# Designing a minibinder against a Brevibacillus protein

The target is an integron-associated effector binding protein domain-containing protein from Brevibacillus, possibly just one domain of it: MEDIIVEPGIGIGPIKLGMTREEVKAHEQEWPLKYVTFLIQYEENKVSFIEVPIDTYNFSGGFSCFVYGIDVVHTKATQLAEKIDKISNYTRDDGAKWGDRYAFPEIGLGFWREVVLNEEDLETEKFKNLDPVIQEDRLRNQYFSTVFVMYPMV

The starting design is an 83-residue minibinder: MKKNYRLLIFRIEKGEDGEEQPPRIAAVRNFEVDLETLKKIARQMAEYRLDDEDLDVEEEDGTLRFSPDEKGDKIVITIKELD

Predicted complex (target, then binder):
């Protein structure tokens, strides 16, 4: 199936802010909702927040996810945050200081990662002693876990 | 017996008040392994993500729930067999 397009402040793929639960349900049996779990919040029966996991294993056919033409699945978190900061500034809060959450309120976009991996962590004995399958899982912590959209704050 | 499995890995964070936040999907993984090996991988992932080797685990209906002895974040992993 094809790549997922993120539209800051508007939607992710076929799911848009302002849709009713019924309109969202109409998409559940088709790509991407049939295969990718969307976390959707509603306010007064209208979609107000959409979050999609982007830390996925590439399985048969593969797909990616793009915002402003940038591949958010295969761009490291630090590079991605700084590239988008040149378009619209992220909030310099504790999440950004820790590197796990970047919010771009003026365009209605954000990213989150569960655990942050720095390059120096790769040289630690703790990392080197992990089983290869766990090392591979840990390496994904250089990338974001999710992308989300919400209404912009002006 | 090897099968194709999909894991959805949820993280349940603790807020400043100690209240559990809604689960968020931290990762999705596919493995072609037997179930015993899959559960070992799931435990190792939870241990690393929580930085805790002494996790309690509860298993119900294809869901593994990993909790520290003390208060802290939890990891929930759902297992789905793929065709």
């Amino acid at each position: 199936m094809e790549d997922i397009i993120v539209e800051p402040g508007i939607g992710i793929g076929p799911i848009k802010l302002g849709m009713t639960r019924e309109e969202v349900k109409a998409h559940e049996q088709e790509w991407p909702l049939k295969y990718v779990t969307f976390l959707i919040q509603y306010e007064e029966n209208k979609v107000s927040f959409i979050e999609v996991p982007i830390d996925t294993y590439n399985f048969s056919g593969g797909f990616s996810c793009f915002v402003y033409g940038i591949d958010v699945v295969h761009t490291k978190a630090t590079q991605l945050a700084e590239k988008i900061d040149k378009i619209s500034n992220y909030t310099r809060d504790d999440g950004a200081k820790w590197g796990d959450r970047y919010a771009f309120p003026e365009i209605g976009l954000g990213f989150w990662r569960e655990v942050v991996l720095n390059e120096e962590d790769l040289e630690t004995e703790k990392f080197k002693n992990l089983d290869p399958v766990i090392q591979e899982d840990r390496l994904r912590n250089q990338y974001f876990s999710t992308v989300f959209v919400m209404y912009p704050m002006v | 017996m090897k099968k194709n499995y999909r894991l959805l890995i949820f993280r349940i964070e603790k807020g400043e008040d100690g209240e559990e936040q809604p689960p968020r999907i931290a990762a999705v993984r596919n493995f072609e392994v037997d179930l015993e090996t899959l559960k070992k991988i799931a435990r190792q992932m939870a241990e690393y993500r929580l930085d805790d080797e002494d996790l309690d685990v509860e298993e119900e209906d294809g869901t593994l729930r990993f909790s520290p002895d003390e208060k802290g974040d939890k990891i929930v992993i759902t297992i789905k067999e793929l065709d």

The site combines acidic residues (Glu51, Asp55, Glu114, Asp137) with nonpolar ones (Pro53, Trp112, Val133, Ile134). The binder's second strand runs along the target's Asp55 loop, and its first helix lies against the target helix bearing Ile134. All structures and binding outcomes here are computed, not measured. Each step changes the binder and is judged against the current lead, initially the starting design.

Step 1. M45F, compared with the current lead, is predicted to reduce affinity. In the binder's first helix, Met45 packs against target Asp137; phenylalanine keeps that contact and adds Ile134. Binder Arg6 also gains a hydrogen bond to the target's Tyr35 backbone. These gains do not explain the decline, though a rigid ring may fit less comfortably than flexible methionine.

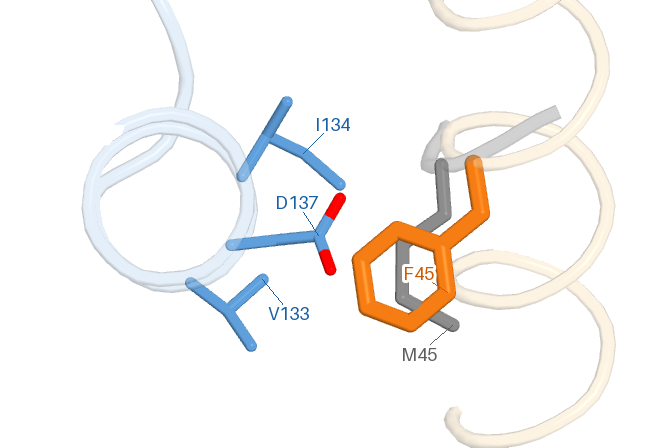
M45F, with the old side chain in gray, the new in orange, and target Val133, Ile134 and Asp137 in blue. Only one of the repeated predictions is pictured each time, with dashes for its possible hydrogen bonds; the text follows the consensus of the predictions, so the two can differ.

Step 2. Taken alone, R6N may well bind as tightly as the current lead, by prediction. Arg6, in the first strand, only grazes target Tyr35 and Phe59, and asparagine makes no lasting contact. There seems little to lose here, and the lead stays.

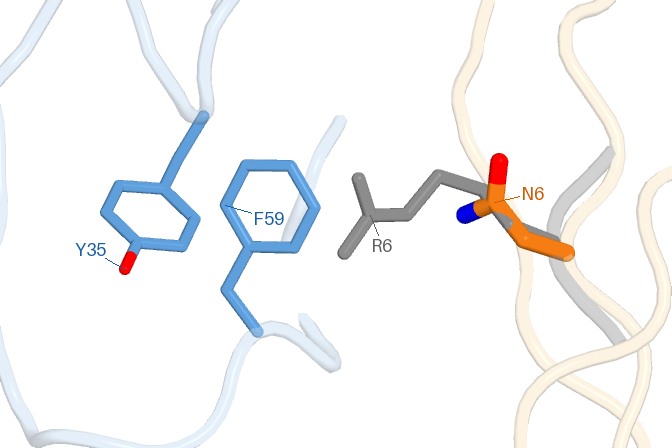
R6N with target Tyr35 and Phe59.

Step 3. The R29Y variant is predicted to bind far worse. From the second strand, Arg29 forms salt bridges with target Asp55 and Asp137 and hydrogen-bonds to the Asp55 backbone. Tyrosine instead packs and hydrogen-bonds with target Asp137 and Arg140, while binder Val28 loses its backbone pairing with Asp55. A positive charge between the aspartates probably helps anchor the strand.

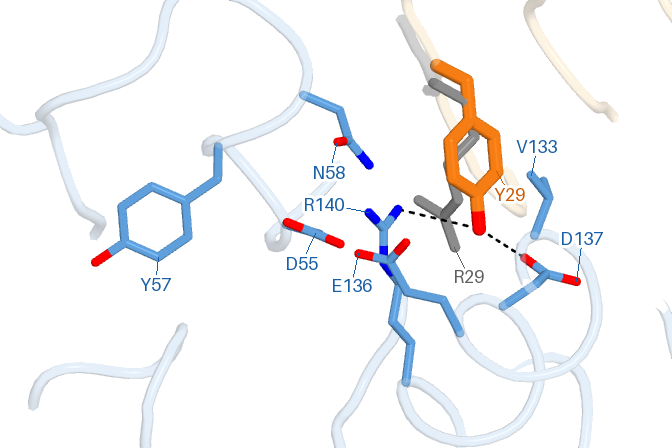
R29Y with target residues including Asp55, Asp137 and Arg140.

Step 4. For R11V, the computed effect on binding is strongly unfavorable. Arg11, in the first strand, packs against target Glu114 and forms a salt bridge with it. Valine touches target Trp112 instead, apparently a poor exchange for the charge pair.

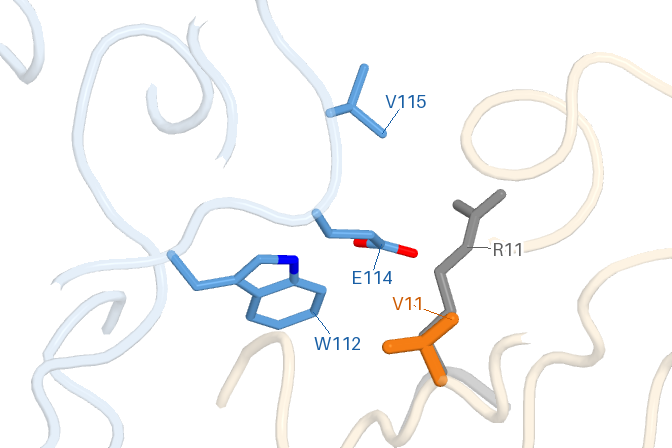
R11V with target Trp112, Glu114 and Val115.

Step 5. With F31D, modelled engagement of the target wanes sharply. Phe31, in the second strand, rests on target Val133, whereas aspartate finds no stable partner. Binder Val28 also loses its backbone pairing with target Asp55, and new contacts elsewhere do not compensate. A small charged group seems unable to replace the ring's nonpolar packing.

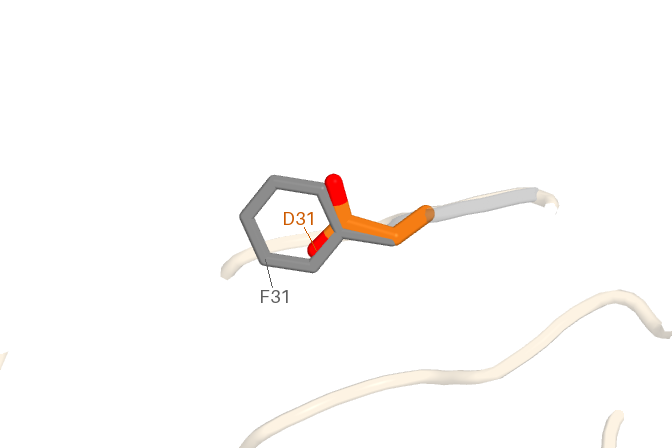
F31D, with the old binder laid onto the new pose and no target residue near enough to draw.

Step 6. R24E is predicted to be unfavorable for binding. Arg24, in the second strand, forms a salt bridge with target Glu51 and packs on Trp112, although it lies near the target's like-charged Arg101. Glutamate keeps the packing but puts a negative charge beside Glu51. Losing the salt bridge is the likely cost.

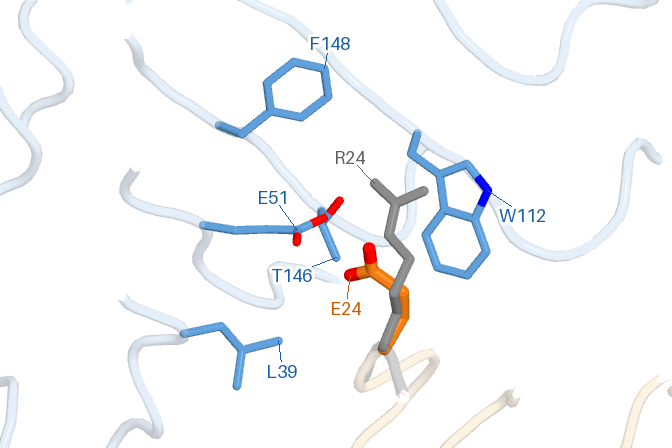
R24E with target residues including Glu51 and Trp112.

Step 7. R24L, compared with the current lead, is predicted to reduce affinity greatly. Leucine also keeps target Trp112 and gives up Glu51, and binder Ala27 loses contact with target Asp55. Since a neutral residue fares even worse than glutamate, the missing salt bridge is a better shared explanation than repulsion.

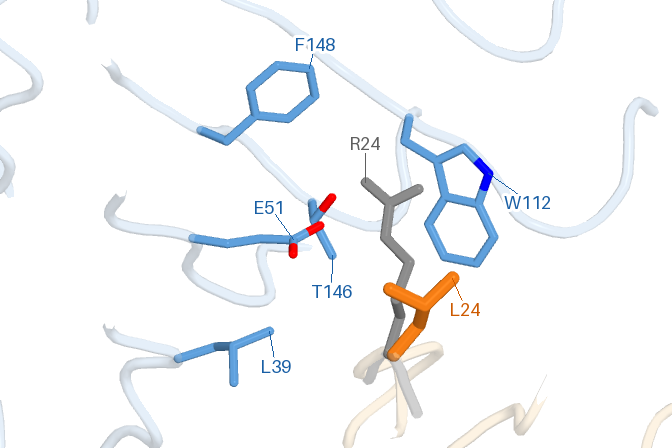
R24L with target residues including Glu51 and Trp112.

Step 8. Taken alone, R49K is expected to bind much less tightly than the current lead. Like Arg49 in the first helix, lysine packs on target Glu114 and forms salt bridges with Glu114 and Asp137. The contacts therefore leave the drop unexplained; perhaps arginine's broad guanidinium group spans the carboxylates better.

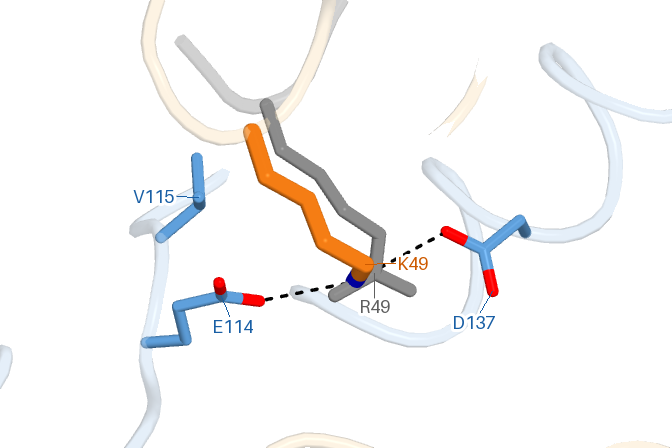
R49K with target Glu114, Val115 and Asp137.

Step 9. The Q44H variant binds far worse in the prediction. Gln44, in the first helix, hydrogen-bonds to target Asp131 and packs on Ile134. Histidine keeps only the packing, and binder Val28 loses its backbone pairing with target Asp55. The flexible amide may reach Asp131 in a way the ring cannot.

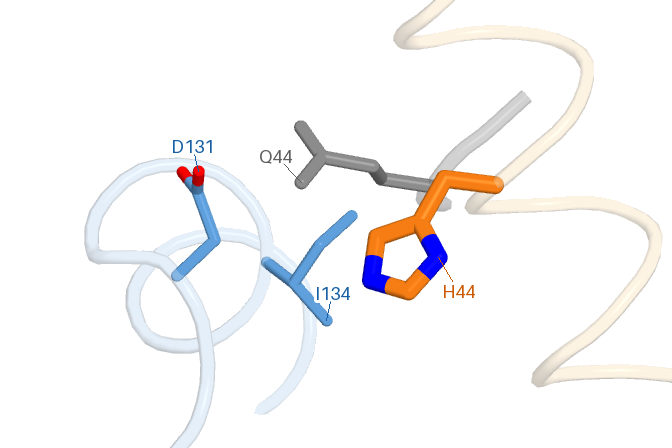
Q44H with target Asp131 and Ile134.

Step 10. For L8E, the computed effect on binding is favorable. Leu8, in the first strand, merely brushes target Thr37, while glutamate hydrogen-bonds to it. A carboxylate suits a threonine hydroxyl, which plausibly explains the gain. This variant becomes the current lead.

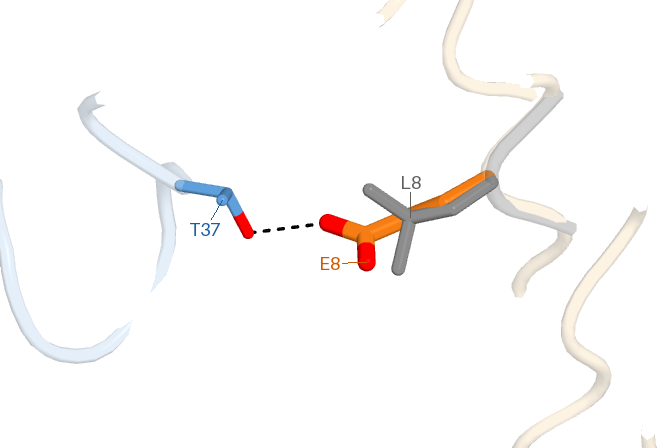
L8E with target Thr37.

Step 11. With L82E, modelled engagement of the target intensifies. Leu82, in a loop at the binder's C-terminus, has no lasting target contact, and glutamate only just reaches target Ser60. So faint a contact hardly explains the improvement. The change is kept, making L8E+L82E the current lead.

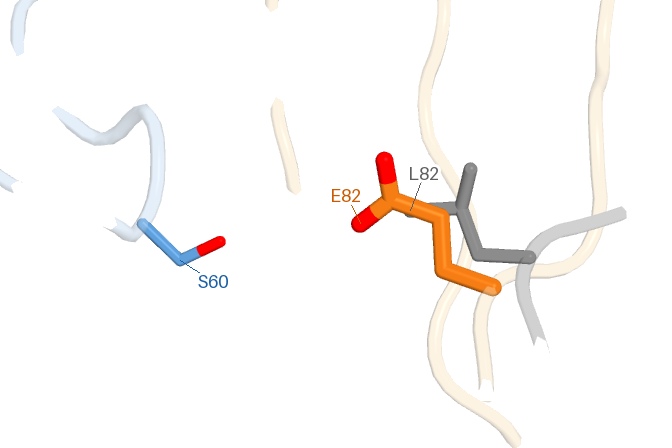
L82E with target Ser60.

Step 12. M45F, now on the new lead, is predicted to be strongly unfavorable for binding. Phenylalanine again adds target Ile134 to the Asp137 contact. This time, however, binder Ile41 leaves target Val133, binder Arg49 leaves target Val115, and binder Tyr48 loses its hydrogen bond to the Asp137 backbone. The ring may disturb how the helix sits.

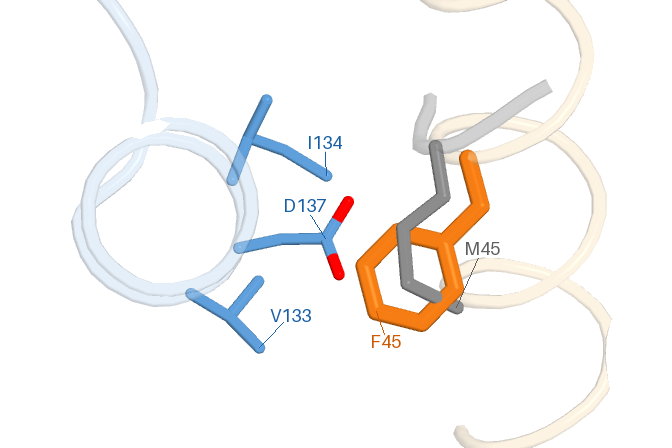
M45F with target Val133, Ile134 and Asp137.

Step 13. A26T, compared with the current lead, is predicted to reduce affinity. Ala26, in the second strand, packs on target Glu114, and its backbone hydrogen-bonds to target Ser145. Threonine adds Trp112 packing and a hydrogen bond to Glu114 but loses the Ser145 bond. Its branched side chain may hold the backbone too far away.

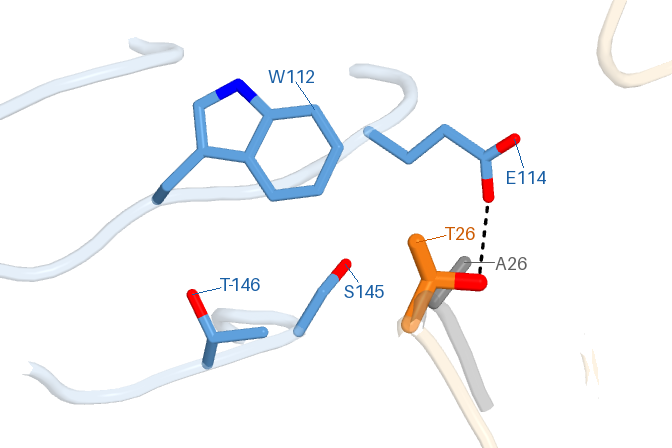
A26T with target Trp112, Glu114, Ser145 and Thr146.

Step 14. Taken alone, Y48R may well bind less tightly than the current lead, according to the prediction. In the lead's first helix, Tyr48 packs against target Ile134, Asp137 and Arg138 and hydrogen-bonds to Asp137. Arginine only packs on target Leu130 and Ile134, and binder Ala26 loses its bond to target Ser145. Tyrosine's combination of ring and hydroxyl seems to matter.

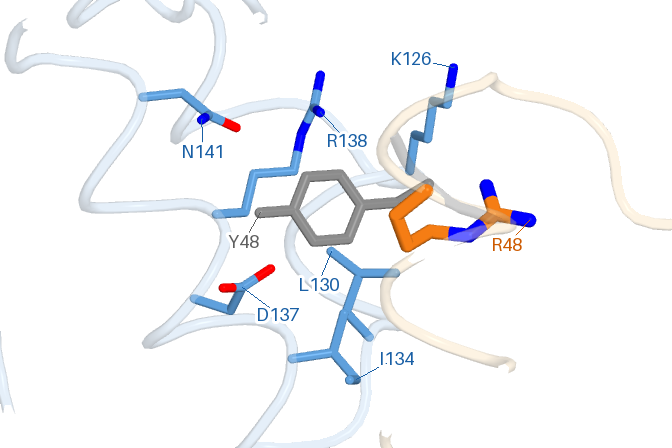
Y48R with target residues including Leu130, Ile134, Asp137 and Arg138.

Step 15. The Y48E variant is predicted to bind worse. Glutamate likewise retreats to target Leu130 and Ile134 and, as with arginine, binder Arg49 loses contact with target Val115. Opposite charges give the same result, pointing to the loss of tyrosine's packing and hydrogen bonding.

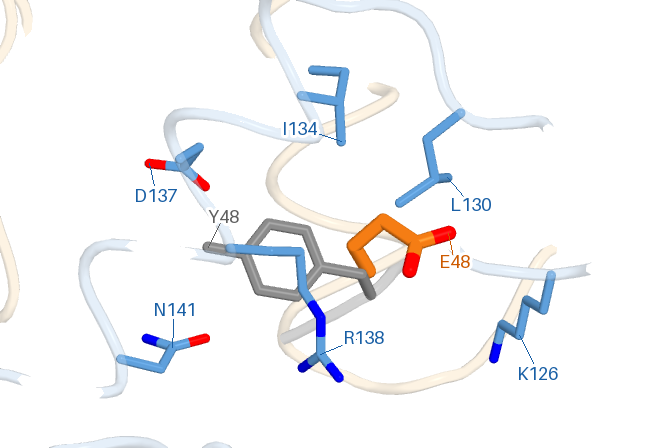
Y48E with target residues including Leu130, Ile134, Asp137 and Arg138.

Step 16. For P23F, the computed effect on binding is strongly unfavorable. Pro23, in the loop before the second strand, only skims target Leu39. The variant cannot be placed reliably on the target, so its contacts offer no explanation. Proline may help shape this loop.

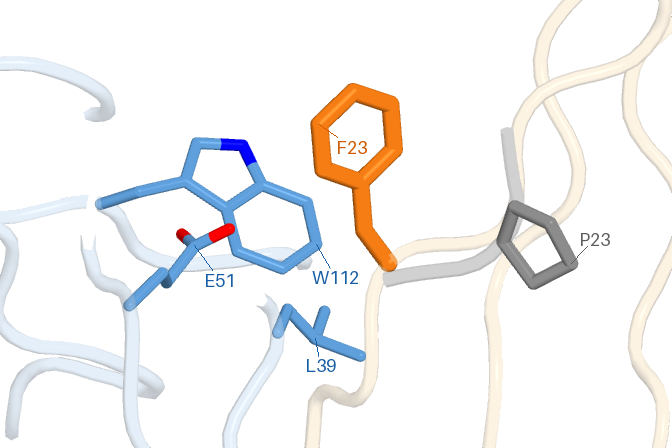
P23F laid onto the earlier design's pose, with target Leu39, Glu51 and Trp112.

Step 17. With E13R, modelled engagement of the target weakens greatly. Glu13, in a binder loop, lightly touches target Trp112, and arginine makes no stable contact. Binder Arg24 and Tyr48 actually gain contacts with target Glu51 and Arg138, respectively, so the interface does not account for the loss.

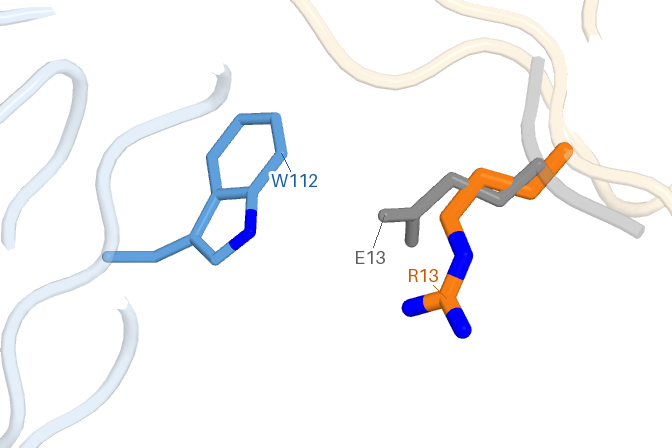
E13R with target Trp112.

Step 18. I25V is predicted to be neutral for binding. Ile25, in the second strand, packs on target Leu39 and Pro53, and valine on Thr37 and Pro53. Either branched nonpolar residue appears adequate, and the lead keeps isoleucine.

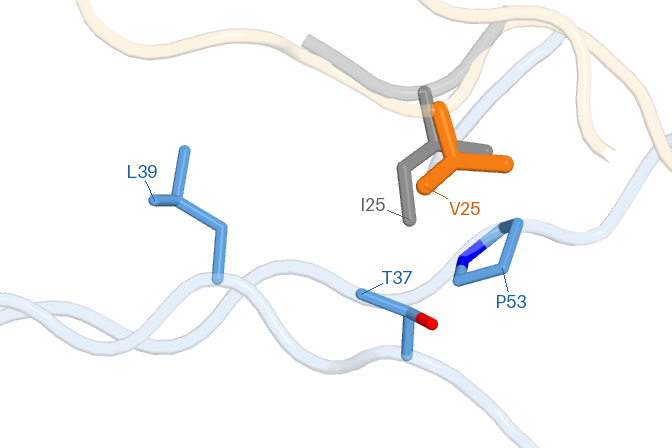
I25V with target Thr37, Leu39 and Pro53.

The best design is L8E+L82E, predicted to bind far better than the start, with a confidently modelled interface: MKKNYRLEIFRIEKGEDGEEQPPRIAAVRNFEVDLETLKKIARQMAEYRLDDEDLDVEEEDGTLRFSPDEKGDKIVITIKEED

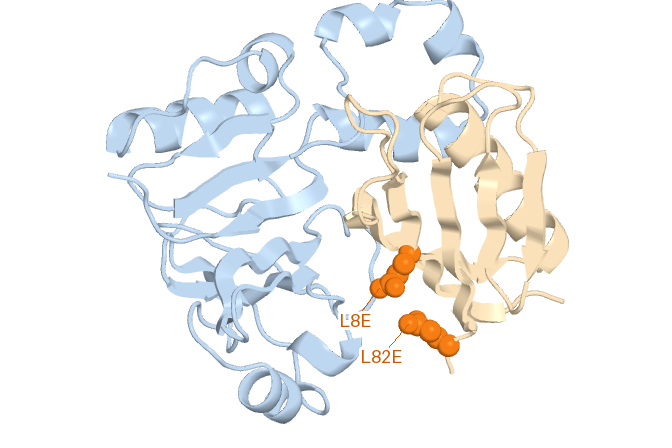
The final complex, with the target in pale blue, the binder in pale orange and the changed side chains as orange spheres.

What does this target want? The predictions favor binder arginines facing its acidic residues: Arg11 for Glu114, Arg24 for Glu51, Arg29 for Asp55 and Asp137, and Arg49, rather than lysine, for Glu114 and Asp137. Along the binder's second strand, they favor isoleucine or valine at 25, a small Ala26, an aromatic Phe31 against target Val133, and intact backbone pairing between Val28 and target Asp55. In the binder's helix, they favor Gln44 for hydrogen bonding, flexible Met45, and the ring and hydroxyl of Tyr48. Glutamate is preferred to leucine at binder position 8, facing target Thr37, and, for less obvious reasons, at 82.

The predictions argue against adding bulk at binder positions 26 and 45, putting charges at 31 and 48, and trading salt bridges for packing. They also warn against treating light contact as freedom to change: the binder tolerates asparagine at 6, but fares far worse with arginine at 13 or phenylalanine at 23.